A leucine on one of the target's strands lay at the heart of this binding site, with aromatic, aliphatic and charged binder side chains gathered around it. The target was [ribosomal protein bS18]-alanine N-acetyltransferase from an unclassified Acidobacteriota bacterium, or possibly one domain of it, and the binder was a 72-residue minibinder. All structures and binding effects here were computed, and none is an experimental finding.

Target sequence: MGRDDVTHGIRLATATDVGAILELEHSSPAAAHWKQADYERAITQPERLVLVAERQSKLVGFLVASTATAEWELENIAVSAMAKRQGIGRTLLLALIDSARKAKATEIRQEIRASNTAAQKLGLSLGFLDEGRRPNYYQNPTEDALLFKYLPSKG

Starting binder: MSALSPSLQKQAREFFSRQLGRPVSEEAFQQFLRENREELSELSSGERFTSSDYIYLKLFRRRIYALIRAQD

Here is the predicted structure of the unmutated complex.
């Protein structure tokens, strides 16, 4: 079975992608809002993965993950509103999970706004486990974070 | 599993040079291949690396950089 069908159109970001990443982030109210310099640094950092999703030569989504330890962390993810029904978020997460399995990471952590039920359902559907809640973790607006963990070694 | 083909080795070495912003010597690259042979067998064996292969290679950036630094 080919592996490229589940990660189709997913690749490492390069510096030329930063403008489009910022546009996607600004259009996503749930995304963390990093500065241009933060993305430029993340793309070159050895301890981070920045992945982009392309469709027809346009960026339709991205994620940033820390890989500094065996306990990985999904730090940011955003998908174009026009592309949300196309499974782009699922494809990005599957690419991250595949990389984590190959690297023998022990977990992928994610924090999600309590109001973002779509992201919660997506994580659960991929095998992320509910690990609890942090009260009033997010601002603008103030909101709890739900904590999720994926265990690649249990797959 | 055997080492990567010469074509794939060239592609990997060039990738790491771009990632590090500096040349990767043949000596450091060959030592990297020797030290990581088993893990690198996860890479495809075609004529060119896929996007998934490059995502996987990125995870080794710290290791090859350490080899370059050890030669300083």
């Amino acid at each position: 079975m080919g592996r490229d069908d589940v990660t189709h159109g997913i690749r490492l970001a390069t510096a030329t992608d930063v403008g489009a990443i910022l546009e996607l982030e600004h259009s996503s109210p749930a995304a963390a809002h990093w500065k241009q310099a933060d993305y430029e640094r993340a793309i070159t950092q050895p301890e981070r993965l920045v992945l982009v999703a392309e469709r027809q030569s346009k960026l339709v989504g991205f994620l940033v993950a820390s890989t500094a330890t065996a306990e990985w962390e999904l730090e940011n993810i955003a998908v174009s509103a026009m592309a949300k029904r196309q499974g782009i978020g699922r494809t990005l997460l599957l690419a991250l999970i595949d990389s984590a399995r190959k690297a023998k990471a022990t977990e992928i952590r994610q924090e999600i706004r309590a109001s973002n039920t779509a992201a919660q359902k997506l994580g659960l559907s991929l095998g992320f486990l509910d690990e609890g809640r942090r009260p009033n973790y997010y601002q603008n607006p103030t909101e709890d974070a739900l904590l999720f963990k994926y265990l690649p070694s249990k797959g | 599993m055997s080492a990567l083909s010469p074509s794939l080795q060239k592609q990997a070495r060039e990738f790491f040079s771009r990632q590090l912003g500096r040349p990767v010597s043949e000596e450091a690259f060959q030592q990297f291949l020797r030290e990581n042979r088993e893990e690198l067998s996860e890479l495809s064996s075609g004529e060119r690396f896929t996007s998934s292969d490059y995502i996987y290679l990125k995870l080794f950036r710290r290791r090859i950089y350490a080899l370059i630094r050890a030669q300083d």

That leucine was target L12. The binder reached it with helices 1 and 3, and helix 3 also met the target's P46 loop, W72 and K102. Each candidate was made from the best design so far, called the parent, and compared with it. Every swap was in the binder.

## Candidate 1: L8→Q

Binder L8, in helix 1, had no lasting contact with the target. L8→Q was evaluated for its effect on binding, and the prediction was neutral. Glutamine found no partner either, which probably explains why the change in polarity mattered so little. The parent stayed.

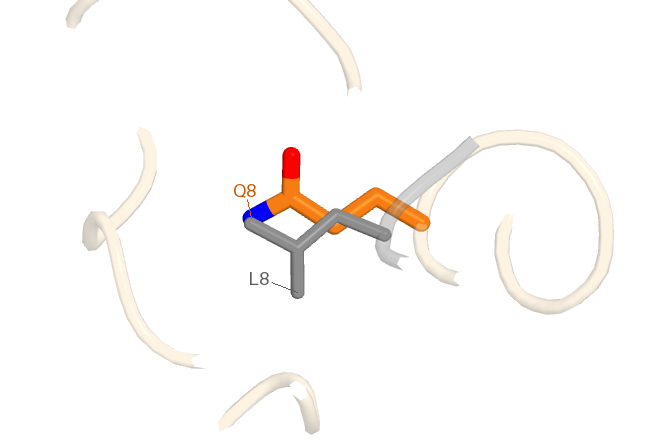
L8→Q, with the old side chain gray and the new one orange; target residues, blue in these close-ups, are too distant to appear. These views use one predicted model apiece and draw its polar contacts as dashes; the text counts only contacts that most of the models share.

## Candidate 2: S51→W

S51→W replaced a small helix 3 serine that rested against target R11. With tryptophan built in, the binder was predicted to be a far looser partner. It could no longer be placed reliably on the target, suggesting that this spot could not take a large hydrophobic ring.

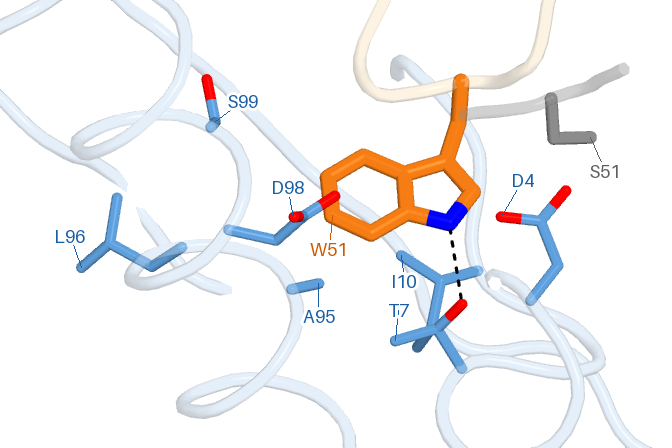
S51→W among target residues including T7, I10, A95 and S99.

## Candidate 3: I55→F

Binder I55, a turn further along helix 3, nestled against target L12 and L51. For I55→F, predicted affinity was sharply down, and no convincing bound arrangement emerged. Both side chains are hydrophobic, so the likely trouble was the ring's size and shape.

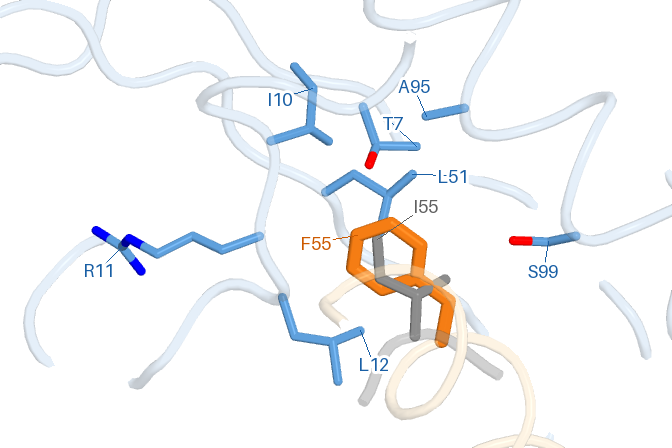
I55→F beside target I10, R11, L12 and L51.

## Candidate 4: F15→Q/Y56→E/K58→E

In helix 1, binder F15 touched target L12. In helix 3, Y56 leaned on target K102, while K58 lay against target L12 and L49 and hydrogen-bonded to the backbone of Q45 and R48. The computed verdict on F15→Q/Y56→E/K58→E was strongly unfavorable.

The binder's position became uncertain. Removing aromatic surface while adding negative charge may have been too much, but no single swap could be blamed.

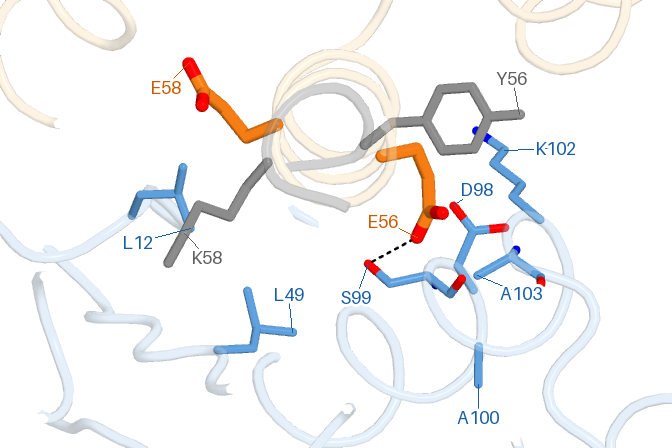
Y56→E/K58→E with target L12, L49, D98 and K102.

## Candidate 5: F49→L/Y56→D/K58→S

F49→L/Y56→D/K58→S changed a loop phenylalanine with no regular target partner, the tyrosine on target K102, and the lysine reaching from target L12 to the backbone of Q45 and R48. So equipped, the binder was predicted to be a far tighter partner, and it became the parent.

Binder D56 formed a salt bridge with target K102, despite the like charge of target D98 nearby. S58 still touched target L12, and binder L49 stayed uninvolved. Binder R61 took over the backbone hydrogen bonds to target Q45 and R48. Binder R62 gained contact with target P46 but lost its salt bridge to E47, and binder L59 let go of target L49.

Plausibly, the short serine made room for R61 while the aspartate supplied a useful charge pair, though the swaps were never tested separately.

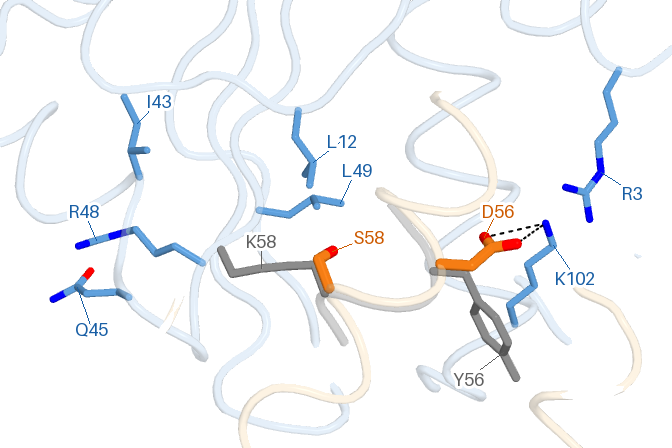
Y56→D/K58→S with target L12, Q45, R48 and K102.

## Candidate 6: S51→D

S51→D returned to the serine beside target R11. Predicted affinity went up, and this candidate became the parent. Aspartate kept the same contact. A small acidic group may suit the arginine's positive surroundings, although no salt bridge was seen.

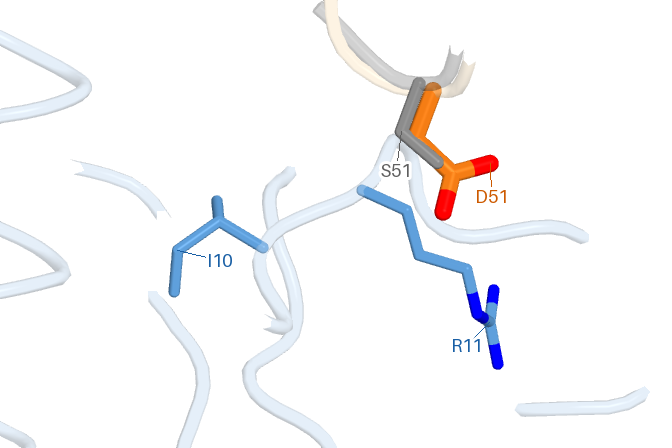
S51→D next to target I10 and R11.

## Candidate 7: L59→V

Binder L59, in helix 3, sat against target W72 and S99. When L59→V was evaluated, the prediction was strongly unfavorable. Valine touched target L49 and W72 but no longer S99. Binder E42, F60 and R62 picked up target K102, A103 and E47 respectively, yet these additions apparently could not replace the fit of the longer leucine.

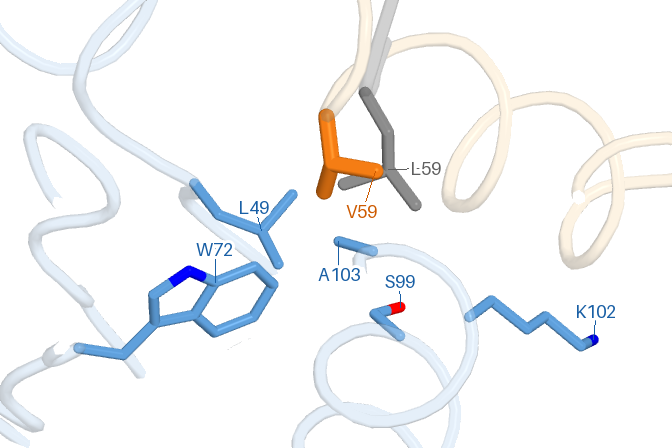
L59→V with target L49, W72 and S99.

## Candidate 8: Q19→R

Binder Q19, in helix 1, only grazed target I43 and T44. Building in Q19→R was expected to give the target a much looser partner. Arginine hydrogen-bonded to the backbone of target A13 and I43, and binder R62 gained contact with target E47. Those gains did not explain the loss.

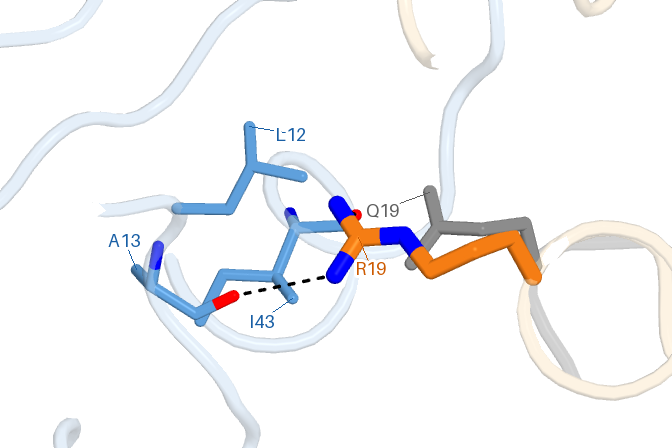
Q19→R near target L12, A13 and I43.

## Candidate 9: L20→S

L20→S shortened a helix 1 leucine that brushed target P46. Modelled affinity rose, and the swap was carried into a new parent. Serine made no persistent target contact, so the interface offered no clear explanation. Shedding an underused hydrophobic side chain may have helped.

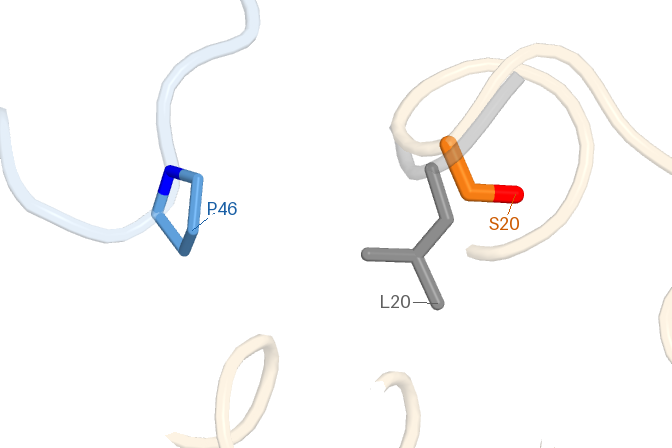
L20→S near target P46.

## Candidate 10: E39→D

Binder E39, in helix 2, had no stable hold on the target. The computed call on E39→D was neutral, and the parent stayed. Aspartate formed a salt bridge with target K104, while binder L59 reached target A103. Salt bridges exposed to water often add little, which may have been the case here.

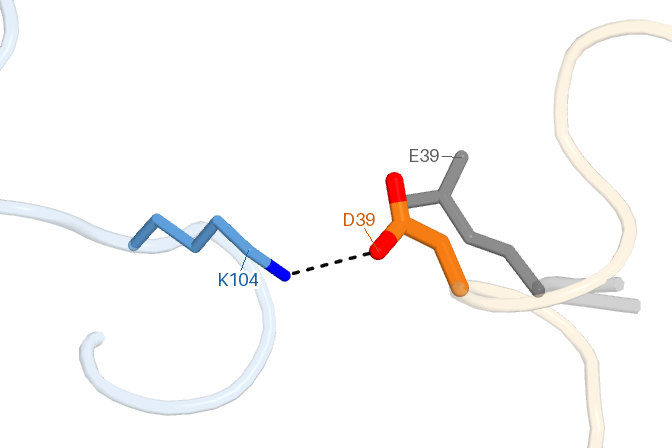
E39→D with target K104.

## Candidate 11: R61→Y

Binder R61, in helix 3, lay against target P46 and hydrogen-bonded to the backbone of Q45 and R48. With R61→Y, the binder was predicted to be a looser partner.

Tyrosine kept only the proline contact. Binder R62 lost target A68, although binder Q19 gained a backbone hydrogen bond to target I43 and binder D56 no longer sat close to target D98. A flexible, positive side chain probably suited this loop's backbone better than a neutral ring.

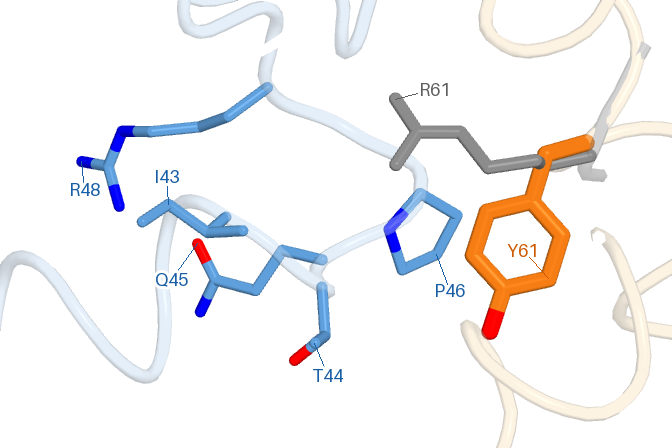
R61→Y beside target Q45, P46 and R48.

## Candidate 12: R18→E

R18→E reversed the charge of a helix 1 residue that had no consistent target contact. Predicted affinity was essentially flat, and the swap was left behind. Glutamate also stayed clear of the target, presumably too far away for its charge to matter.

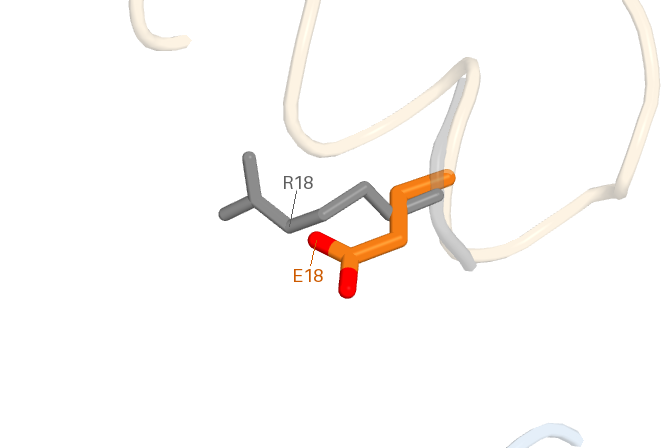
R18→E, with no target residue near enough to draw.

## Candidate 13: I55→T

In the current parent, binder I55 fitted against target I10, R11, L12 and L51. I55→T was assessed for binding, and the prediction was heavily unfavorable. No dependable complex emerged. Threonine branches like isoleucine but is smaller and polar, so it probably covered this largely hydrophobic patch poorly.

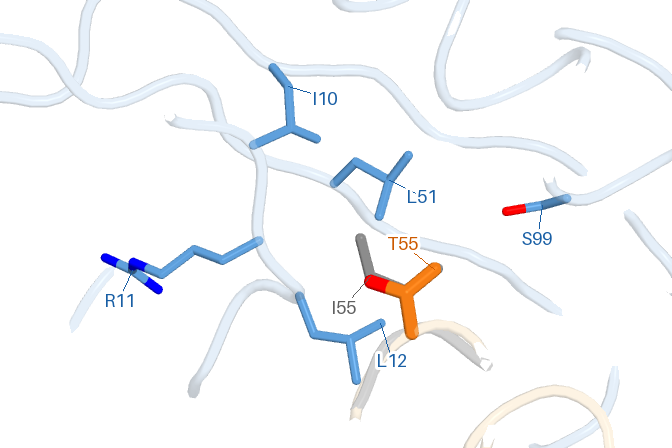
I55→T with target I10, R11, L12 and L51.

## Candidate 14: L8→Q/F15→W/R61→K

L8→Q/F15→W/R61→K altered the remote helix 1 leucine, the phenylalanine on target L12, and the arginine holding target Q45, P46 and R48. The result was predicted to be a roughly unchanged partner and was not kept.

Binder Q8 remained uninvolved, W15 met target L12, and K61 kept target P46 without the backbone hydrogen bonds. Those bonds may be dispensable if a flexible positive side chain remains, though lysine was not tested alone.

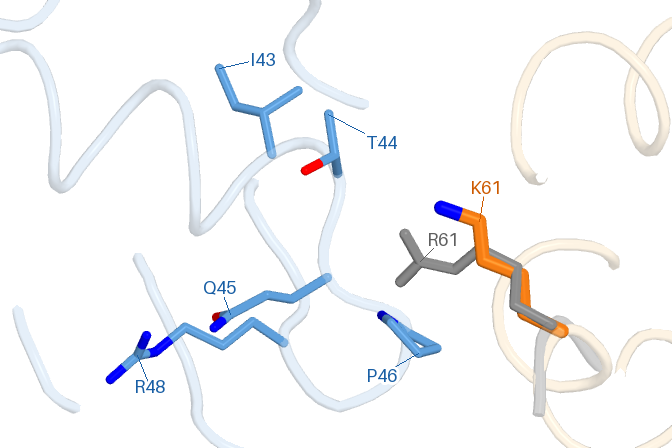
R61→K beside target Q45, P46 and R48.

## Candidate 15: F15→W

F15→W, now alone, enlarged the helix 1 ring resting on target L12. Computed affinity held about level, so the parent stayed. Tryptophan preserved the contact, and binder L59 picked up target L49. There seemed to be room for a bigger ring, but no reward for it.

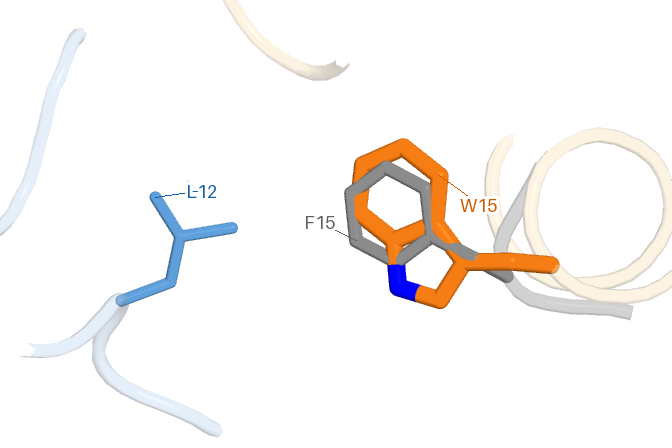
F15→W against target L12.

## Candidate 16: Y54→F

Binder Y54, in helix 3, made only glancing contact with target L12. On evaluation, Y54→F drew a neutral prediction and was not adopted. Phenylalanine was just as peripheral, and binder R62 lost touch with target A68. The tyrosine hydroxyl apparently contributed little.

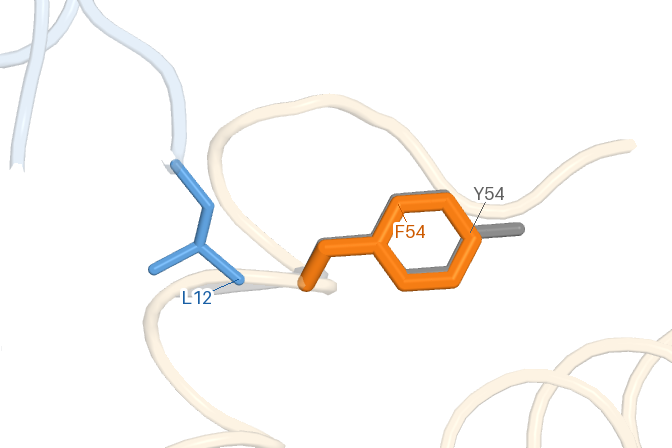
Y54→F near target L12.

## Candidate 17: Q19→W/D56→E/Y65→H

Binder Q19 skimmed target I43 and T44, D56 paired with target K102, and Y65, in helix 3, rested on target P46. Engineering in Q19→W/D56→E/Y65→H was predicted to make a far looser partner.

Tryptophan lay against target T44 and P46 and hydrogen-bonded to the T44 backbone. Glutamate kept the salt bridge, while histidine lost the proline. That loss, bulk at position 19 or the longer acid could each have contributed.

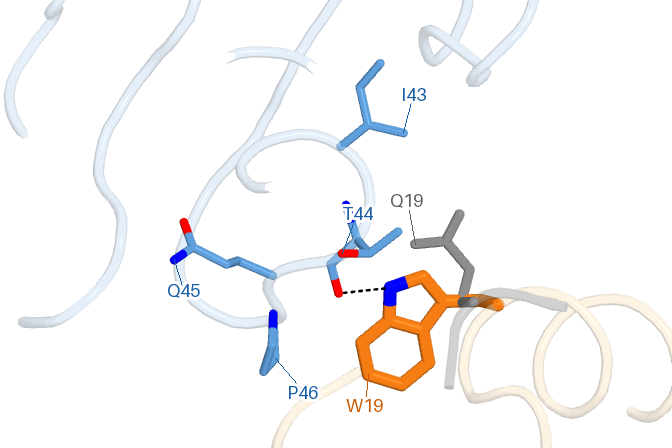
Q19→W with target I43, T44, Q45 and P46.

## Candidate 18: Y54→L

Y54→L removed the helix 3 ring at the fringe of target L12. Expected affinity hardly moved, and the parent remained. Leucine made the same faint contact, suggesting that the interface did not need an aromatic residue here.

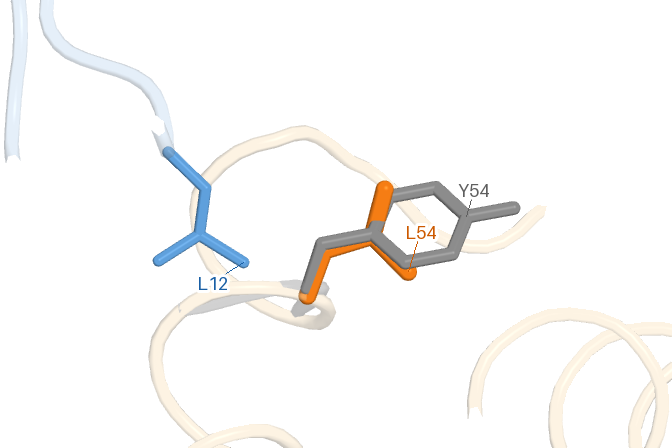
Y54→L near target L12.

## Candidate 19: D51→L

Binder D51 sat against target R11. D51→L was evaluated, and the modelled effect on binding was strongly unfavorable. The binder had no reliable placement, as with tryptophan at this position. The likeliest reading was that this spot needed something small and polar.

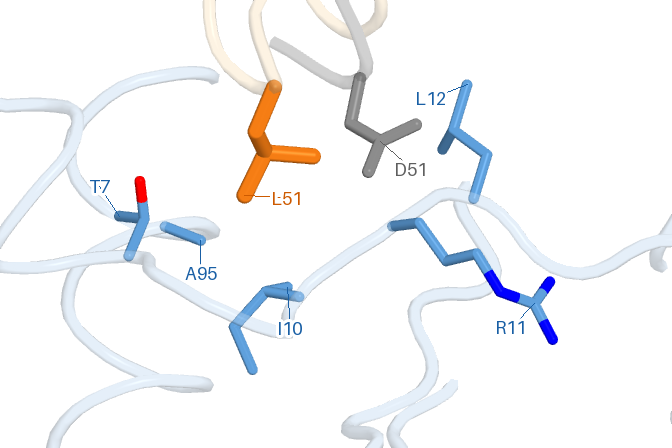
D51→L among target T7, I10, R11, L12 and A95.

## The resulting design and what the target wanted

The best design was candidate 9, carrying L20→S/F49→L/S51→D/Y56→D/K58→S. It was predicted to bind far better than the start, with a confidently modelled interface.

Final binder: MSALSPSLQKQAREFFSRQSGRPVSEEAFQQFLRENREELSELSSGERLTDSDYIDLSLFRRRIYALIRAQD

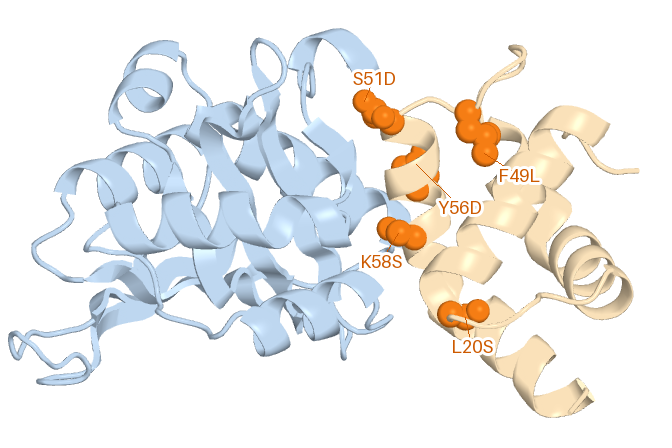
The whole final complex, with the target pale blue, the binder pale orange and side chains changed from the start as orange spheres.

The predictions favored an interface carried by binder helix 3, with closely fitted aliphatic side chains: isoleucine at 55 on the target's L12 and L51 patch, and leucine at 59 against target W72 and S99. Around them, they favored aspartate at 51 beside target R11 and, as part of a joint change, aspartate at 56 facing target K102 with serine at 58.

At the target's P46 loop, the predictions favored a flexible positive residue at binder position 61, with binder R62 and Y65 adding contact. From helix 1, either phenylalanine or tryptophan at 15 served to cover target L12, and serine was preferred to leucine at 20. Binder positions 8, 18, 39 and 54 tolerated the swaps tried.

The predictions argued against large hydrophobic residues at 51, a ring or a small polar residue at 55, a shorter side chain at 59, tyrosine at 61, and arginine, or perhaps bulk generally, at 19. Extra hydrogen bonds and salt bridges at the rim were no guarantee of better predicted binding.